Interviewer: The target is DNA-directed RNA polymerase subunit Rpo11: MEMDILKDSKEEIEVEMESLTLVEILRVYLNKDSAVTFAAWKREHPTKKPILAVKTKGKSAKKALSDAVDAITKDLNKIEDDFKKLK

The starting minibinder is: NPGESEEERIERAFEEVAIKKLEKRAKGEPVDPAEVIFEVALEIGRSEEERKRFIELLKKEFKELKEEFEGKQ

The predicted pose of the binder on its target:
Amino acid sequence: MEMDILKDSKEEIEVEMESLTLVEILRVYLNKDSAVTFAAWKREHPTKKPILAVKTKGKSAKKALSDAVDAITKDLNKIEDDFKKLK
Amino acid sequence: NPGESEEERIERAFEEVAIKKLEKRAKGEPVDPAEVIFEVALEIGRSEEERKRFIELLKKEFKELKEEFEGKQ
């Protein structure tokens, strides 16, 4: 996955990513974290890559992103286990 | 869609499920992101193996993103 960090400070980050799917998942999980004060994405044009903007307080924006990935991975493992139970 | 990559197929399925979930959000109902992912896997996977591959793809992609956020710097 390619990404381009457009803005990078301790409590604010903007990331341009190739996949809207991954951005949307990140956005939803980020907004569940109480340290995240703002998480949204935009595209200037349907053919442009989405830009995810994250602002935090009390932890770094990069830490919040890492924490979101950890939560996503935990849920993915649970979903994988749940699929085994469908049989 | 015969020229469509697996990532493009996943994105279409995700958009379709998200549209259904947006109707629930408009009514003020909570939406669990894990439930959305589960439903997308059901839409794109016709077999247990296809659903497993979808989940493994997502885990790989997010692991790569985490490595980028933490920096190879």
């Amino acid at each position: 996955m390619e990404m381009d960090i457009l803005k990078d400070s301790k409590e604010e980050i903007e990331v341009e990513m190739e996949s809207l799917t991954l951005v949307e998942i990140l956005r939803v999980y980020l907004n569940k974290d109480s340290a995240v004060t703002f998480a949204a994405w935009k595209r200037e044009h349907p053919t442009k890559k989405p830009i995810l903007a994250v602002k935090t307080k009390g932890k770094s924006a990069k830490k919040a992103l890492s924490d979101a990935v950890d939560a996503i991975t935990k849920d993915l493992n649970k979903i994988e286990d749940d699929f085994k139970k469908l049989k | 869609n015969p020229g469509e990559s697996e990532e493009e197929r996943i994105e279409r399925a995700f958009e379709e499920v998200a549209i259904k979930k947006l109707e629930k959000r408009a009514k003020g109902e909570p939406v669990d992101p894990a439930e959305v992912i589960f439903e997308v896997a059901l839409e794109i996977g016709r077999s247990e193996e296809e659903r497993k591959r979808f989940i493994e793809l997502l885990k790989k992609e997010f692991k790569e993103l985490k490595e980028e956020f933490e920096g190879k710097q």

The structures and binding effects discussed here, however plausible, are computed rather than measured.

The first mutant combines A34Y and I55V. Binder Ala34, on helix 2, touches target Asp75, while Ile55, on helix 3, meets target Leu76, Ile79 and Phe83. Does it still hold on as well as before?

Designer: Yes, about as well, by prediction. Tyr34 reaches target Lys78 and Ile79 and hydrogen-bonds to Asp82, while Val55 trades target Ile79 for Glu80. The start remains the running best.

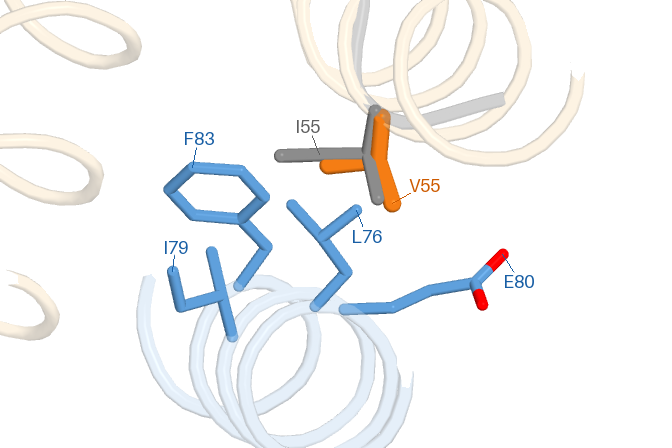
I55V, with the old side chain gray, the new one orange, and target Leu76, Ile79, Glu80 and Phe83 blue. Dashes in these pictures mark polar contacts in a single prediction; the text counts only contacts that most of the models share.

Interviewer: Binder Glu48, on helix 3, forms a salt bridge with target Lys87. Does E48R gain or lose affinity?

Designer: Neither; predicted affinity is conserved, so Glu48 stays. Arginine finds no lasting partner, which suggests the bridge contributes little.

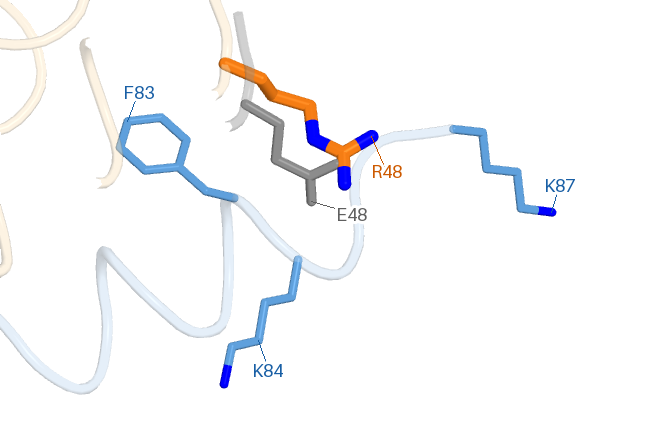
E48R with target Phe83, Lys84 and Lys87.

Interviewer: E48A replaces that same glutamate, and E70I replaces a helix 3 residue hydrogen-bonded to target Ser66. What is your best estimate for the pair?

Designer: Binding is preserved, by this estimate, and neither change is kept. Neither new side chain steadily touches the target, so both polar contacts look dispensable.

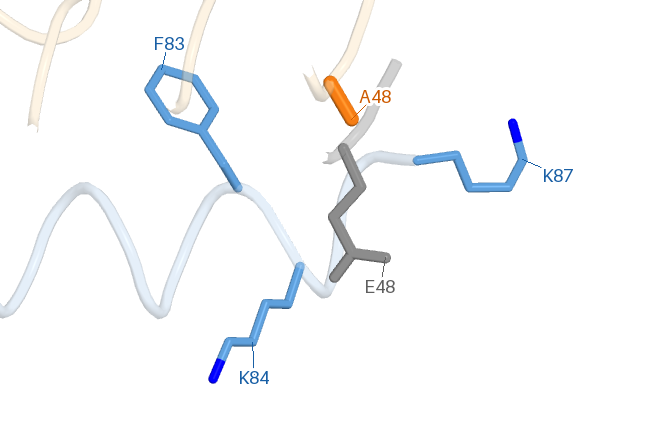
E48A with target Phe83, Lys84 and Lys87.

Interviewer: Binder Phe69, late in helix 3, rests against target Met3, Leu65 and Val69. Hypothetically, would F69L make binding worse or better?

Designer: Neither, as modelled, so the running best stands. Leucine retains target Met3 and Leu65, perhaps enough hydrophobic contact to substitute for the ring. Binder Glu70 loses its hydrogen bond.

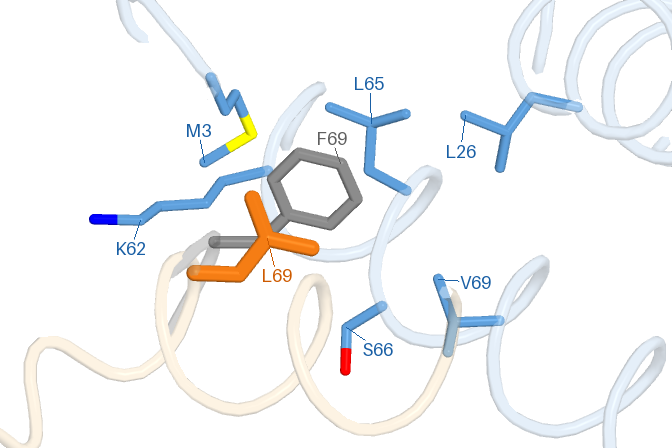
F69L with target Met3, Lys62, Leu65, Ser66 and Val69.

Interviewer: Binder Phe38, on helix 2, contacts target Ile79, Phe83 and Leu86, and Glu61, on helix 3, touches target Leu22. Would F38Y with E61R be expected to raise or lower binding?

Designer: Raise it, most likely, and both changes enter the running best. Tyr38 keeps target Ile79 and Phe83, while Arg61 only grazes Leu22. In later models Arg61 pairs with target Glu2, so reversing the charge may help, but neither change is tested alone.

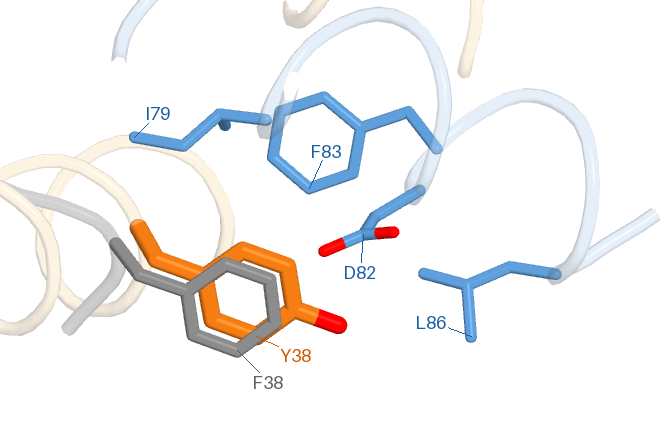
F38Y with target Ile79, Asp82, Phe83 and Leu86.

Interviewer: Binder Lys21, on helix 1, has no stable target contact. What would you expect K21I to do to binding, if anything?

Designer: Probably strengthen it, by a large predicted margin, so Ile21 is carried forward. It lies against target Glu24, and binder Glu56 now touches target Glu80. A branched hydrophobic side chain may cover the carbon stem of Glu24 better than a flexible lysine, though these contacts hardly explain so large a gain.

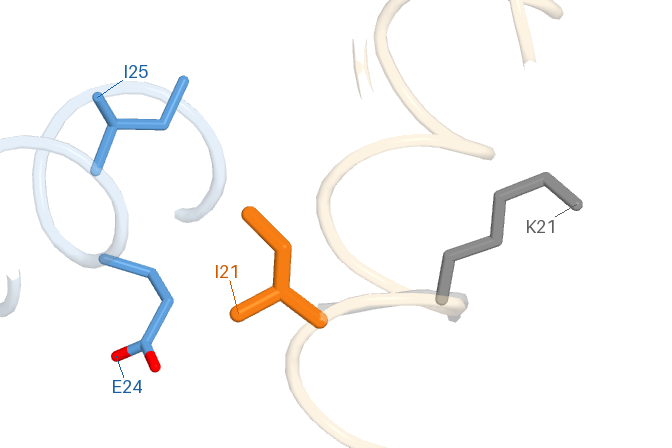
K21I with target Glu24 and Ile25.

Interviewer: Binder Tyr38 meets target Ile79 and Phe83. Lys66, on helix 3, touches target Ser66 and Val69 and bridges to Asp70. With Y38L and K66H, does the binder hold on as well?

Designer: Yes, about as well in the prediction; neither is adopted. Leu38 keeps both hydrophobic partners. His66 gives up the salt bridge but hydrogen-bonds to target Ser66, possibly compensating.

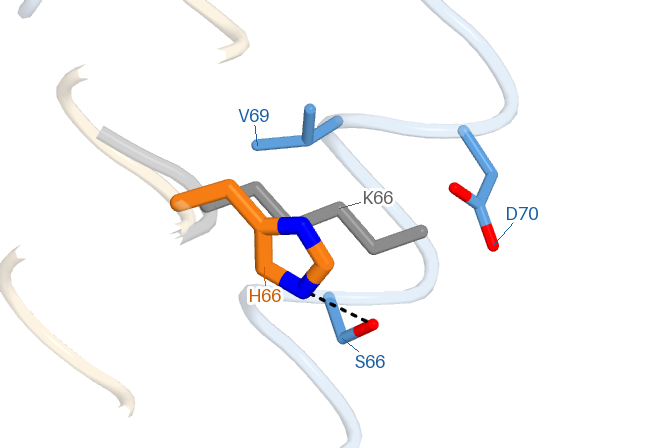
K66H with target Ser66, Val69 and Asp70.

Interviewer: Binder Leu58, midway along helix 3, sits against target Leu76. Does L58Q gain or lose affinity compared with the running best?

Designer: It loses predicted affinity and is dropped. Glutamine scarcely reaches Leu76, and binder Arg61 loses its contacts with target Glu2 and Leu22. A polar amide probably suits this hydrophobic patch poorly.

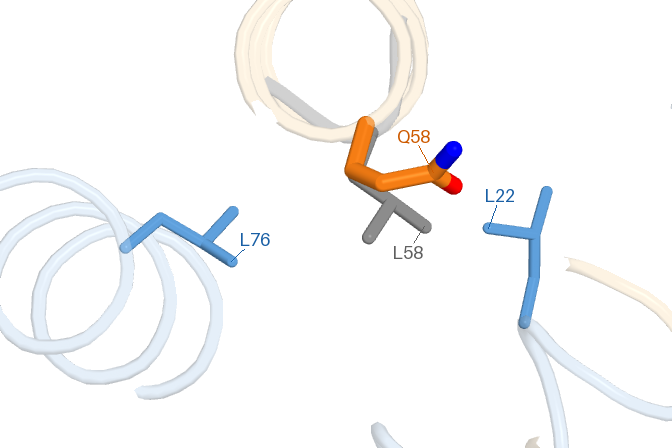
L58Q with target Leu22 and Leu76.

Interviewer: L58Y replaces that same leucine, and E48K replaces a glutamate now only brushing target Phe83 and Lys87. Would you estimate that the pair strengthens, weakens or preserves binding?

Designer: Weakens, by this estimate, so both are discarded. Lys48 skims target Lys84 and Leu86, while Tyr58 touches target Thr21, Ile25 and Leu76. Position 48 tolerates the earlier changes, so I suspect the bulky ring fits poorly despite its wider reach.

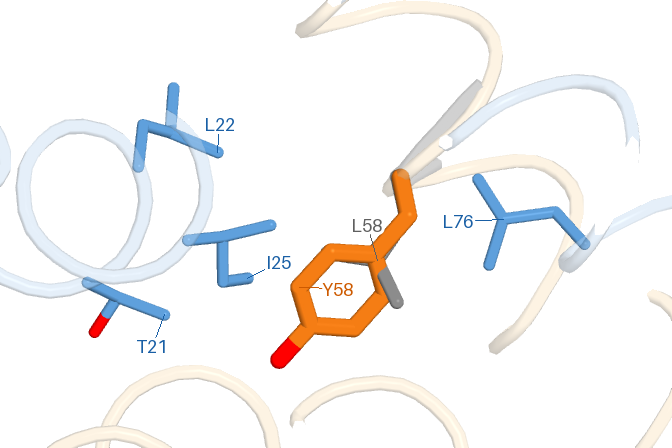
L58Y with target Thr21, Leu22, Ile25 and Leu76.

Interviewer: Back to binder Tyr38, against target Ile79 and Phe83. Would Y38M make binding worse or better?

Designer: Neither, by prediction, and tyrosine stays. Methionine reaches the same pair, as leucine does, suggesting that hydrophobic contact matters more here than the ring or its hydroxyl.

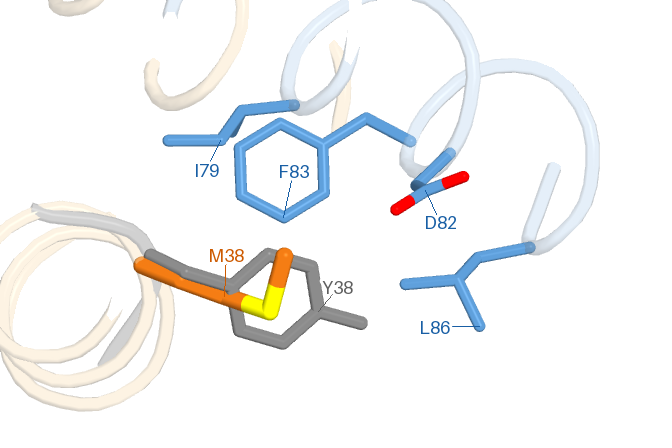
Y38M with target Ile79, Asp82, Phe83 and Leu86.

Interviewer: On binder helix 1, Phe14 touches target Ser19, Thr21 and Leu22, with a backbone hydrogen bond to Thr21. Binder Val17 also meets Thr21. Would F14L with V17N raise or lower binding?

Designer: Lower it sharply, the prediction says, so neither is kept. Leu14 retains only the backbone bond. Asn17 still meets Thr21, but binder Leu22 and Arg25 lose their packing against target Glu24 and Arg27. Less hydrophobic bulk may unseat helix 1, though the two effects cannot be separated.

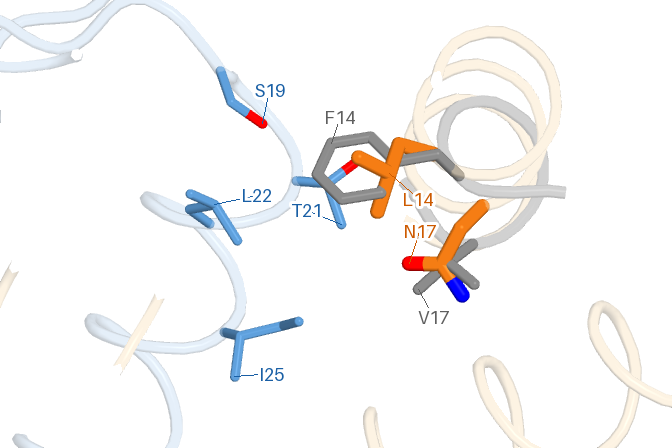
F14L and V17N with target Ser19, Thr21, Leu22 and Ile25.

Interviewer: On helix 3, binder Lys59 touches target Leu76, hydrogen-bonds to Asn77 and bridges to Glu80. Binder Glu64 lies near the similarly charged target Glu2. What would you expect from K59Y with E64R?

Designer: Probably no shift in predicted binding, leaving the running best in place. Tyr59 moves to target Thr73, and Arg64 rests against Glu2. Relief of charge repulsion might offset the lost polar bonds.

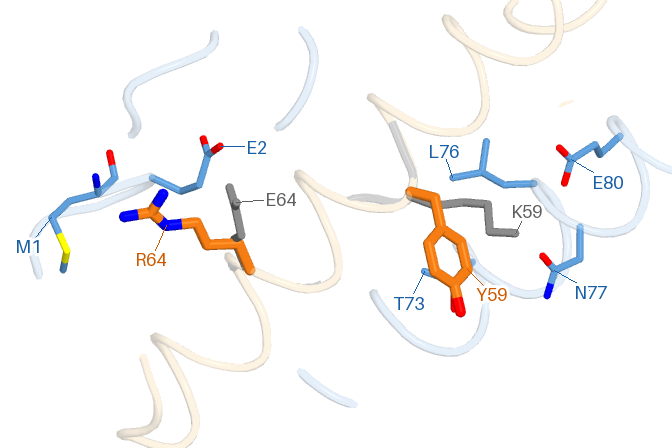
K59Y and E64R with target Glu2, Thr73, Leu76, Asn77 and Glu80.

Interviewer: Binder Glu70 hydrogen-bonds to target Ser66. Does the E70N mutant hold on as well as before?

Designer: Yes, about as well, as computed; it is not adopted. Asparagine makes no persistent contact, again suggesting that this bond matters little.

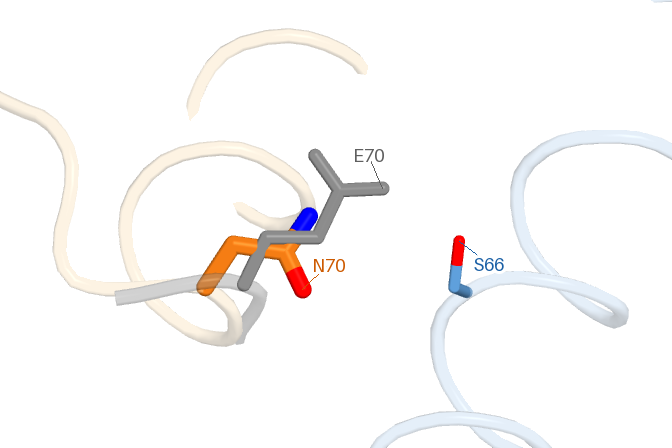
E70N with target Ser66.

Interviewer: Binder Leu22, on helix 1, leans on target Glu24. Does L22I gain or lose affinity?

Designer: Neither; modelled affinity is conserved, and leucine stays. Isoleucine touches target Leu20 instead, apparently an even trade.

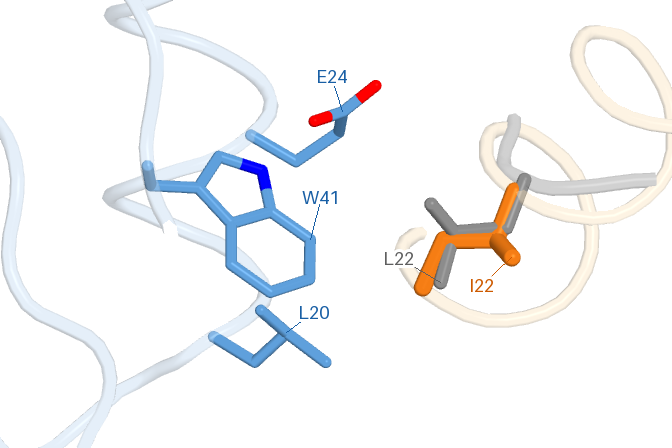
L22I with target Leu20, Glu24 and Trp41.

Interviewer: In the running best, binder Phe69 contacts target Met3 and Leu65. What is your estimate for F69L on this background?

Designer: It strengthens binding, by this estimate, and joins the running best. Leu69 keeps both partners and adds target Lys62 and Ser66, while binder Glu68 hydrogen-bonds to the backbone of target Glu2. The same change is neutral in the starting design, so the intervening changes may let this end of the helix settle differently.

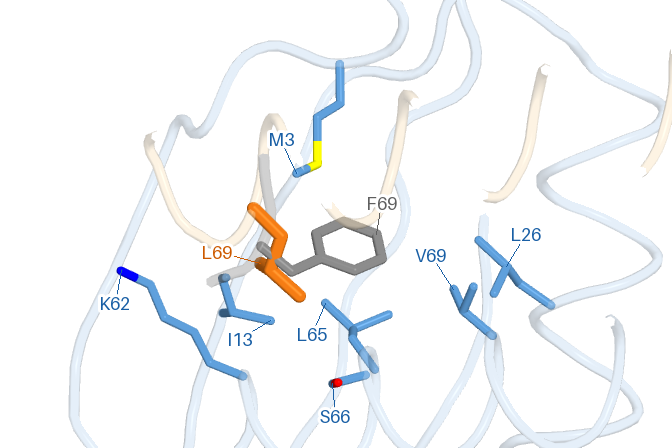
F69L with target Met3, Ile13, Lys62, Leu65 and Ser66.

Interviewer: Binder Lys59 still engages target Leu76, Asn77 and Glu80. Hypothetically, would K59Q make binding worse or better?

Designer: Neither, in the prediction, so lysine remains. Glutamine touches Leu76 and hydrogen-bonds to Asn77 and Glu80, so the positive charge seems optional.

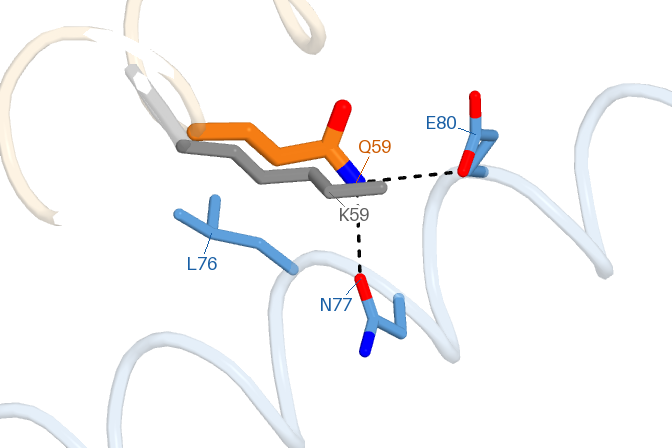
K59Q with target Leu76, Asn77 and Glu80.

Interviewer: Binder Val17 now touches target Thr21 and Ile25. Binder Arg25, also on helix 1, lies against target Arg27 despite their shared charge. Would V17N with R25Y be expected to raise or lower binding?

Designer: Lower it, most likely, and the predicted loss is large, so both are dropped. Asn17 hardly reaches Thr21, and Tyr25 only brushes Arg27. Both mutants containing V17N fare much worse, which points to a need for valine's hydrophobic surface, although that change never appears alone.

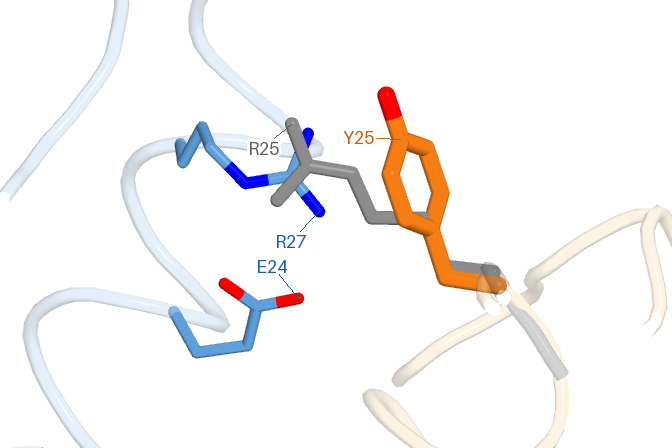
R25Y with target Glu24 and Arg27.

Interviewer: Which design is best overall?

Designer: The one carrying K21I, F38Y, E61R and F69L. It is predicted to bind far better than the start, with a confidently modelled interface.

Its sequence is: NPGESEEERIERAFEEVAIKILEKRAKGEPVDPAEVIYEVALEIGRSEEERKRFIELLKKRFKELKEELEGKQ

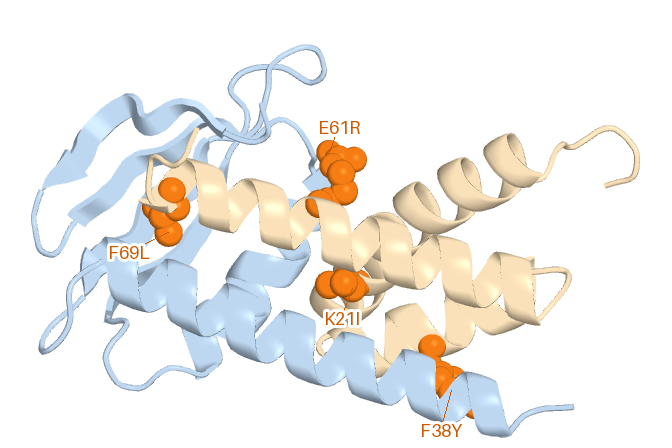
The final complex, with the target pale blue, the binder pale orange and the side chains that differ from the start as orange spheres.

Interviewer: What does this target want from a binder?

Designer: The predictions favor well-fitted hydrophobic side chains along all three helices. On helix 1, that means isoleucine at 21 against target Glu24, the clearest single gain, with binder Phe14 and Val17 retained over target Thr21. On helix 2, position 38 covers target Ile79 and Phe83, and tyrosine, leucine or methionine serves.

On helix 3, they favor leucine at 58 against target Leu76 and, alongside the other kept changes, leucine at 69 against target Met3 and Leu65. Arginine at 61 may help by pairing with target Glu2. Binder Pro33, Ile37 and Phe62 also cover hydrophobic target surface, though no mutant tests them.

The polar contacts at binder positions 48, 59, 66 and 70 appear replaceable. The predictions disfavor glutamine at 58 and, judging from paired changes, a bulky ring there or a loss of hydrophobic surface around 14 and 17.